The target is a response regulator from Sphingobacterium.

Target sequence: MKRKKIFICDDDRGITDMLQMIFQLSDVDVVVENNSVLAYDAIVRLMPDVVIVDLWMPVVSGDLLIKNIKGNPLLRDVYVICISASRDGKAVATEAGADRFIAKPFDLDDVLHAIDEGPGIKII

Starting minibinder sequence: MSKREKILELMREMLEEVREKKDNSKKMKLAKIQVLYDVYFFLNVDDDVPEDVKKQIYNKIKMQLKAVRDNDNERYEKLFEKLIKVVEQ

Backbone model:
Amino acid sequence: MKRKKIFICDDDRGITDMLQMIFQLSDVDVVVENNSVLAYDAIVRLMPDVVIVDLWMPVVSGDLLIKNIKGNPLLRDVYVICISASRDGKAVATEAGADRFIAKPFDLDDVLHAIDEGPGIKII
Amino acid sequence: MSKREKILELMREMLEEVREKKDNSKKMKLAKIQVLYDVYFFLNVDDDVPEDVKKQIYNKIKMQLKAVRDNDNERYEKLFEKLIKVVEQ
């Protein structure tokens, strides 16, 4: 069975360390990018199955990154999950084209559930 | 090193322990990481976050410690005690 690839873009290393640990409990490959400037080119190169994007990042915001992903026809199969502590985060993420929104603070099961149900990746 | 930084360093150590313990179930590992995430979020929460949200997170950690306490608990209780001292200041 081909291992699914998850790309995580969040400038908060504490959050990305914990998400990486959770995904390492499952049969998936995880790539983390803490620098939002580098994220789009890395996503095009990697062609991940899922992108998890924090909305508030310096320099390149999460909504701009989501718009760039969704505007690229080569990335049309990428499932985009937006995370945010922002009160307006769901509306911003939806307008940018995110497939799923998860509010911070989150239950880690909710992230796993989104990946299992949305793109059909068995993550258990 | 600040109290916050000491807690963060302890949490990094505890994350590695979760990875390395072979006899923990996947659900127990997830429960442990959830406690660590909630502590981390509480330490880094913006001043603009409503106080009732902060209280909900704090109470969630207290409840989750019961599940971890039954299995492998002393370090998680010490982590929570350190968090209490930071909050009380």

Every structure and outcome below is a computational prediction, and none has been measured.

## Mutant 1

The binder changes from Y to K at position 40, F to Y at position 41 and E to D at position 74. Predicted affinity increases, and all three mutations enter the baseline, the design against which the next mutant is judged.

On binder helix 2, Y40 donates a hydrogen bond to target D12. K40 replaces it with a salt bridge while still lying against target G14, I15 and M18. Y41 keeps the packing of F41 on target K104 and P105, and position 74 has no stable contact with either side chain. Nearby, binder I33 and L65 gain contact with target M18, and binder K26 moves its hydrogen bond from the target's L25 backbone to S26. The salt bridge plausibly drives the gain, although it is not tested alone.

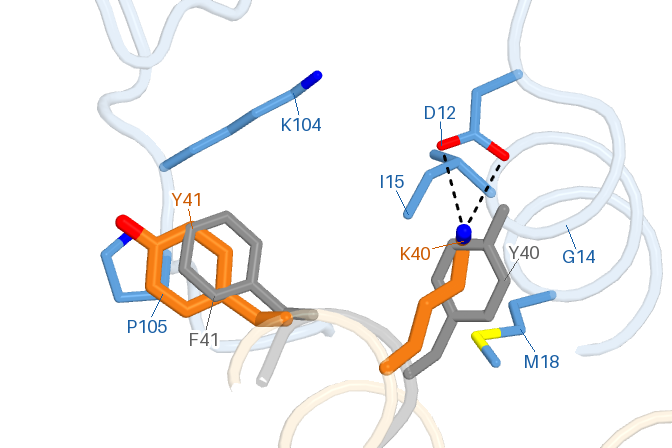
Y to K at position 40 and F to Y at position 41 beside target D12, M18, K104 and P105, with old side chains gray, new ones orange and target residues blue. In every panel, a dashed line is a polar contact in that particular model; a bond that most other predictions lack is treated as absent in the text.

## Mutant 2

This mutant combines K to L at position 29, Y to W at position 41 and R to W at position 69. It underperforms in silico and is set aside.

L29 still rests on target L25, and W41 on target K104 and P105. On helix 3, W69 packs against target M21 and Q24, where R69 only grazes M21. However, binder K40 loses target M18, and the hydrogen bond from binder K26 returns to the target's L25 backbone. The added hydrophobic bulk brings no net benefit, and the contacts single out no cause.

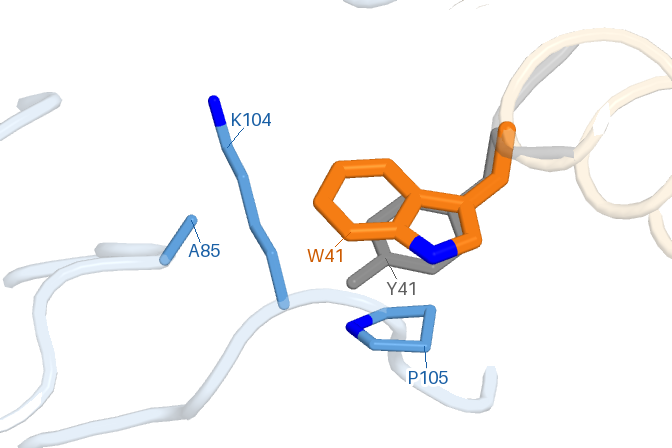
Y to W at position 41, with target A85, K104 and P105.

## Mutant 3

With Y to A at position 37 and Y to L at position 41, predicted affinity decreases sharply. The baseline stays.

The mutant cannot be placed reliably on the target. In the baseline, Y37 on helix 2 spans target I15, M18, P105 and F106, a broad hydrophobic patch that alanine is too small to cover. L41 also removes the ring beside target K104 and P105, so both mutations may contribute.

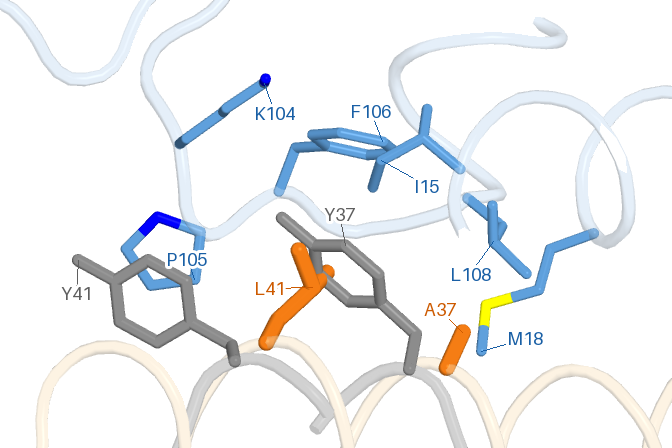
Y to A at position 37 and Y to L at position 41, near target I15, M18, K104, P105 and F106.

## Mutant 4

Helix 2 receives I to R at position 33, Q to L at position 34 and Y to L at position 37. The mutant underperforms by a wide margin in silico and is dropped.

No dependable binding mode emerges. Arginine would bring a charge among target M18, M21, I22 and L108, where I33 normally sits. L34 cannot reproduce the side-chain hydrogen bonds from Q34 to the backbone of target F106 and L108, and L37 offers less surface than tyrosine. Any of these could account for the loss.

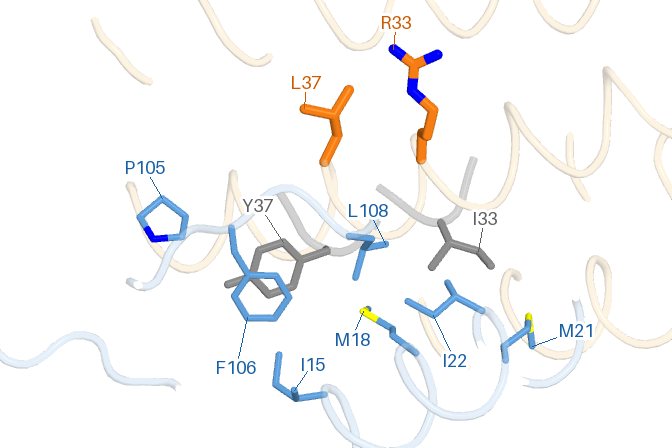
I to R at position 33 and Y to L at position 37, overlaid on the baseline pose near target M18, I22, F106 and L108.

## Mutant 5

The mutations are Q to N at position 34, L to G at position 65 and R to I at position 69. Predicted affinity decreases steeply, leaving the baseline in place.

The modelled complex is uncertain. Asparagine retains the amide of Q34 but is one carbon shorter and may not reach the target backbone. Glycine removes the side chain with which L65 covers target M18 and M21, and may destabilize helix 3. R69 has little target contact to lose.

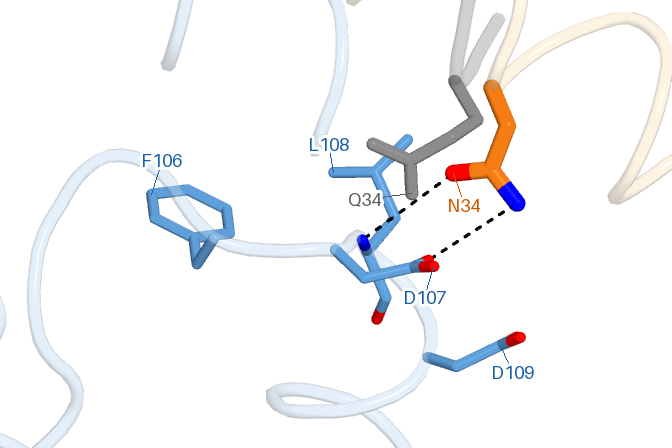
Q to N at position 34, facing target F106, D107, L108 and D109.

## Mutant 6

Here K to N at position 29 accompanies Y to G at position 37 and Y to W at position 41. The mutant strongly underperforms in silico and is not kept.

Its placement on the target is unresolved. W41 is compatible with a defined complex in mutant 2, so suspicion falls mainly on G37, which removes the central ring and favors helices poorly. N29 may also give up the packing of K29 on target L25.

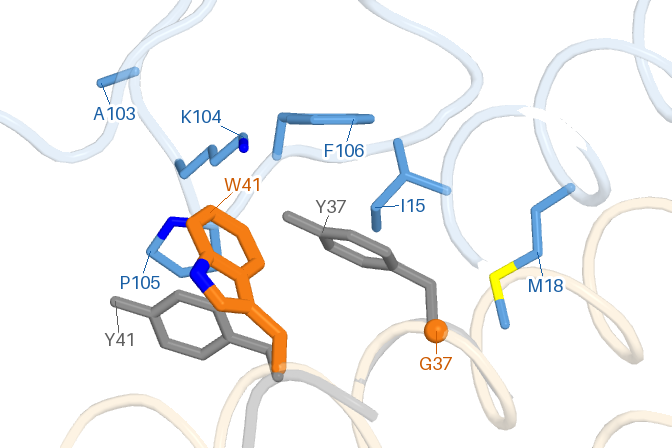
Y to G at position 37 and Y to W at position 41, superimposed on the baseline pose by target I15, M18, P105 and F106.

## Mutant 7

Q to N at position 34 is paired with Y to R at position 41 and L to D at position 65. A large decrease in predicted affinity follows, and the baseline holds.

There is no trustworthy model of the contacts. Besides the shorter amide at position 34, R41 would put a positive charge near target K104, and D65 a carboxylate against nonpolar target M18 and M21. Their effects cannot be separated.

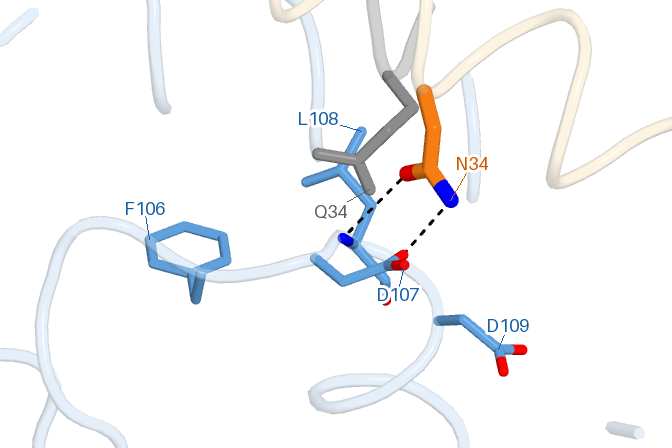
Q to N at position 34, alongside target residues F106 to D109.

## Mutant 8

This mutant carries L to Y at position 30, Q to E at position 34 and L to T at position 36. It underperforms heavily in silico and is discarded.

The binder finds no well-defined position. Tyrosine may crowd the space that L30 occupies by target I22, L108 and L112. Glutamate matches glutamine in length but loses its hydrogen-bond donor and adds negative charge near target D107. L36 only brushes target M18, making it a less obvious cause.

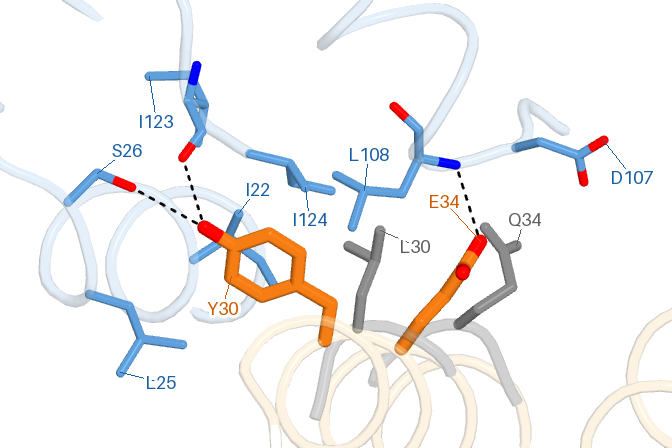
L to Y at position 30 and Q to E at position 34, with target I22, L25, D107 and L108.

## Mutant 9

After Y to M at position 37 and R to Y at position 69, predicted affinity decreases greatly. Neither mutation is retained.

This time the contacts can be modelled. M37 keeps target I15, M18 and F106 and reaches L108, but loses P105. Y69 settles on target M21, while binder K26 stops packing against target L25. A flexible methionine may be a poor substitute for a flat ring against proline, though Y69 could share responsibility.

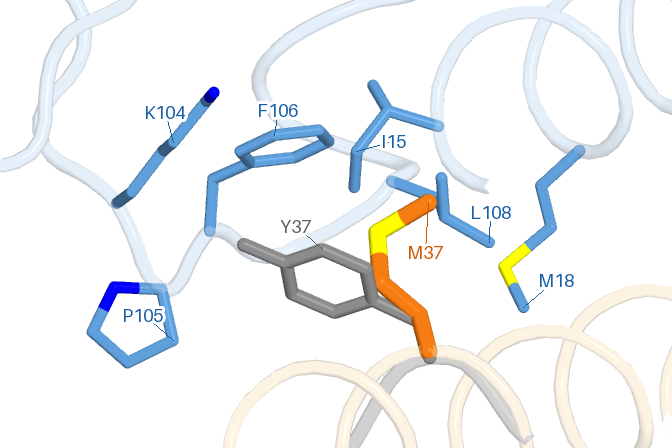
Y to M at position 37, among target I15, M18, P105, F106 and L108.

## Mutant 10

The binder takes I to R at position 33, Q to N at position 34 and L to F at position 65. It underperforms severely in silico, so the baseline is unchanged.

No reliable complex is predicted. Y37 is intact here, which suggests that its ring cannot hold the interface alone. R33 again introduces charge at a hydrophobic site, N34 shortens the reach to the target backbone, and F65 may fit less well against target M18 and M21.

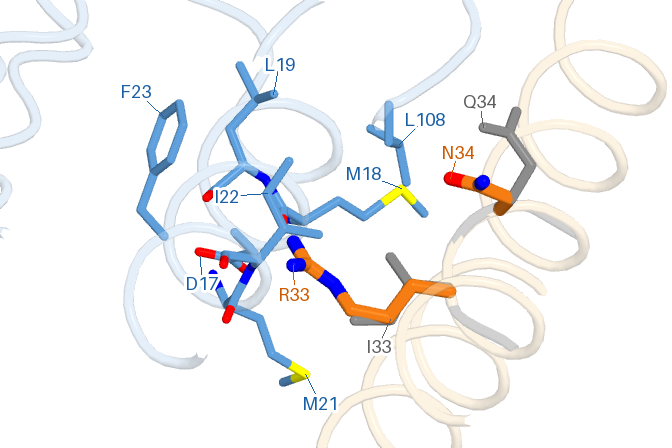
I to R at position 33 and Q to N at position 34, placed on the baseline pose near target M18, M21, I22 and L108.

## Mutant 11

The mutations are I to Q at position 33 and Y to R at position 37. Predicted affinity decreases substantially, and both are dropped.

The binding mode becomes uncertain even with Q34 preserved. These positions lie one helical turn apart and together cover the target's hydrophobic surface from I15 to I22 and from P105 to L108. Polar side chains would probably shed water there without finding enough hydrogen-bond partners in return.

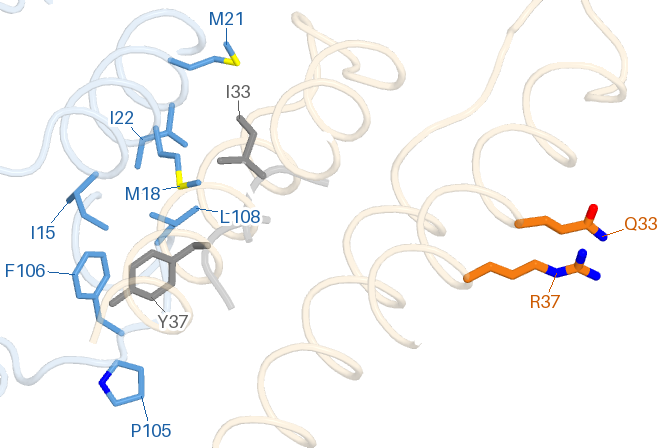
I to Q at position 33 and Y to R at position 37, overlaid on the baseline pose with target I15, M18, I22 and F106.

## Mutant 12

This mutant combines L to I at position 30, K to D at position 66 and V to I at position 68. It outperforms the baseline in silico, and all three mutations are carried forward.

I30 keeps target I22 but loses the contacts of L30 with L108 and L112. On helix 3, I68 packs on target M21 as V68 does, with one more carbon, and position 66 has no persistent target contact. Both mutations at the interface preserve its aliphatic character, but the contacts do not explain the gain.

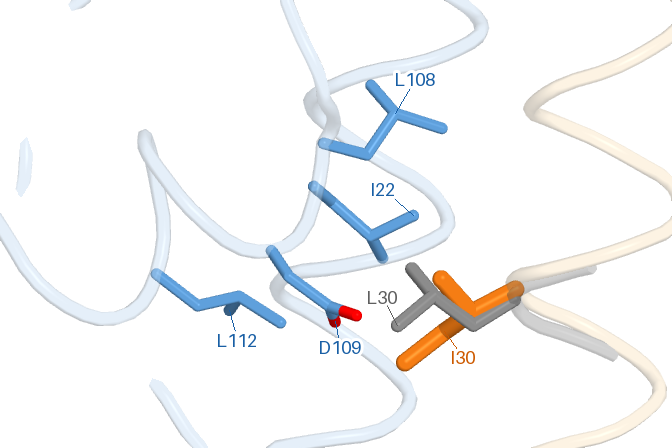
L to I at position 30, with target I22, L108, D109 and L112.

## Mutant 13

With N to D at position 44 and Q to M at position 64, predicted affinity increases. The mutant becomes the baseline.

N44, on helix 2, makes only glancing contact with target D12, and D44 brings a like charge close to it, which is normally unfavorable. Position 64, on helix 3, has no lasting target contact before or after. Binder R69 now packs on target M21, which may help, but the cause of the improvement is unclear.

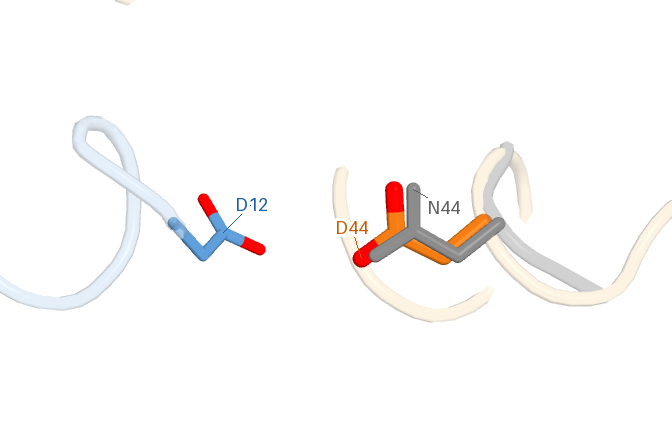
N to D at position 44, next to target D12.

## Mutant 14

K to G at position 40 is combined with Y to F at position 41. The mutant underperforms markedly in silico and is not adopted.

Its orientation on the target is poorly defined. Glycine can supply neither the salt bridge to target D12 nor the packing of K40 on target G14, I15 and M18. Because F41 packs on target K104 and P105 in the starting design, G40 is the likelier cause.

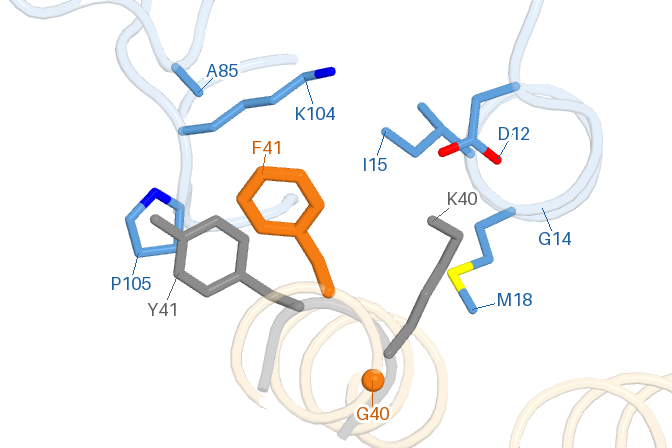
K to G at position 40 and Y to F at position 41, set on the baseline pose near target D12, M18, K104 and P105.

## Mutant 15

K to G at position 40 now accompanies Y to G at position 41. Predicted affinity again decreases sharply, and the baseline stands.

The complex cannot be modelled with confidence. The mutant lacks both the lysine facing target D12 and the ring on target K104 and P105, and adjacent glycines probably loosen helix 2. Since G40 also fares badly beside phenylalanine, the separate cost of G41 is unknown.

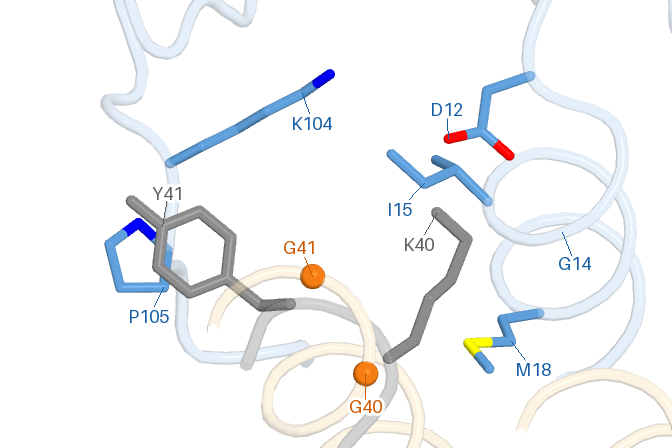
K to G at position 40 and Y to G at position 41, superimposed on the baseline pose with target D12, I15, K104 and P105.

## Mutant 16

The mutations are K to V at position 26, Q to M at position 34 and L to I at position 36. The mutant underperforms by a large margin in silico and is set aside.

M34 loses the hydrogen bonds to the backbone of target F106 and L108, and only skims L108 and D109. V26 keeps target L25 but loses S26, while I36 packs on target M18. Binder Y37 leaves target I15 and P105, gaining L108 and a hydrogen bond to the F106 backbone. Binder I33 loses target L108, and binder D38 approaches the like-charged target D107. These shifts suggest that Q34 helps hold helix 2 in register, although the other mutations may contribute.

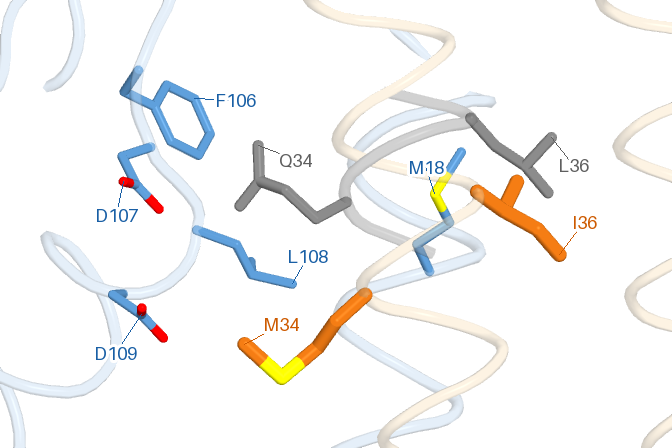
Q to M at position 34 and L to I at position 36, with target M18, F106, L108 and D109.

## Mutant 17

The binder changes from L to S at position 36 and Y to W at position 41. Predicted affinity is essentially unchanged, and the baseline is retained.

S36, like L36, has only marginal contact with target M18. W41 keeps target K104 and P105 and extends to A85, without net benefit. Both mutations appear tolerated, which hints that the decline in mutant 2 arises at position 29 or 69.

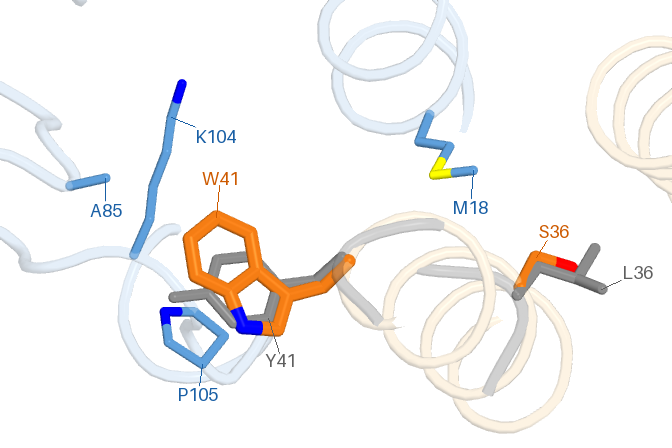
Y to W at position 41 and L to S at position 36, near target M18, A85, K104 and P105.

## Final design

The best design is mutant 13, which accumulates the mutations of mutants 1, 12 and 13. It far outperforms the starting design in silico, and its interface is predicted with confidence.

Final sequence: MSKREKILELMREMLEEVREKKDNSKKMKIAKIQVLYDVKYFLDVDDDVPEDVKKQIYNKIKMMLDAIRDNDNDRYEKLFEKLIKVVEQ

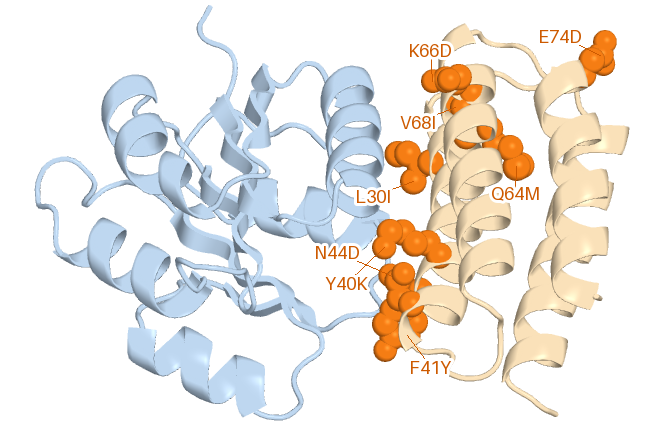
The final complex, with the target pale blue, the binder pale orange and side chains that differ from the start as orange spheres.

## What the predictions favor

The predictions favor a binder whose helix 2 covers the target's hydrophobic patch and makes polar contacts at its edges. The center calls for an aliphatic I33 against target M18, M21, I22 and L108, an aromatic Y37 across target I15, M18, P105 and F106, and a full-length Q34 amide bonded to the backbone of target F106 and L108. Every mutant altering one of these three does far worse in silico, though always with other mutations present.

At one edge, the favored design uses K40 to pair with target D12 and an aromatic ring at position 41 against target K104 and P105, where Y and W appear comparable. At the other, binder K26 and K29 meet target L25, and binder I30 meets target I22. From helix 3, aliphatic L65 and I68, supported by R69, cover target M21, with L65 also reaching M18.

The predictions argue against polar or charged side chains at positions 33 and 37, smaller ones at 37, replacement of Q34, and glycine at 40. Glycine or aspartate at 65 and aromatic bulk at 69 are also suspect. Additional contact alone does not ensure higher predicted affinity, and the acceptance of D44 within a pair of mutations is no reason to seek like charges near target D12.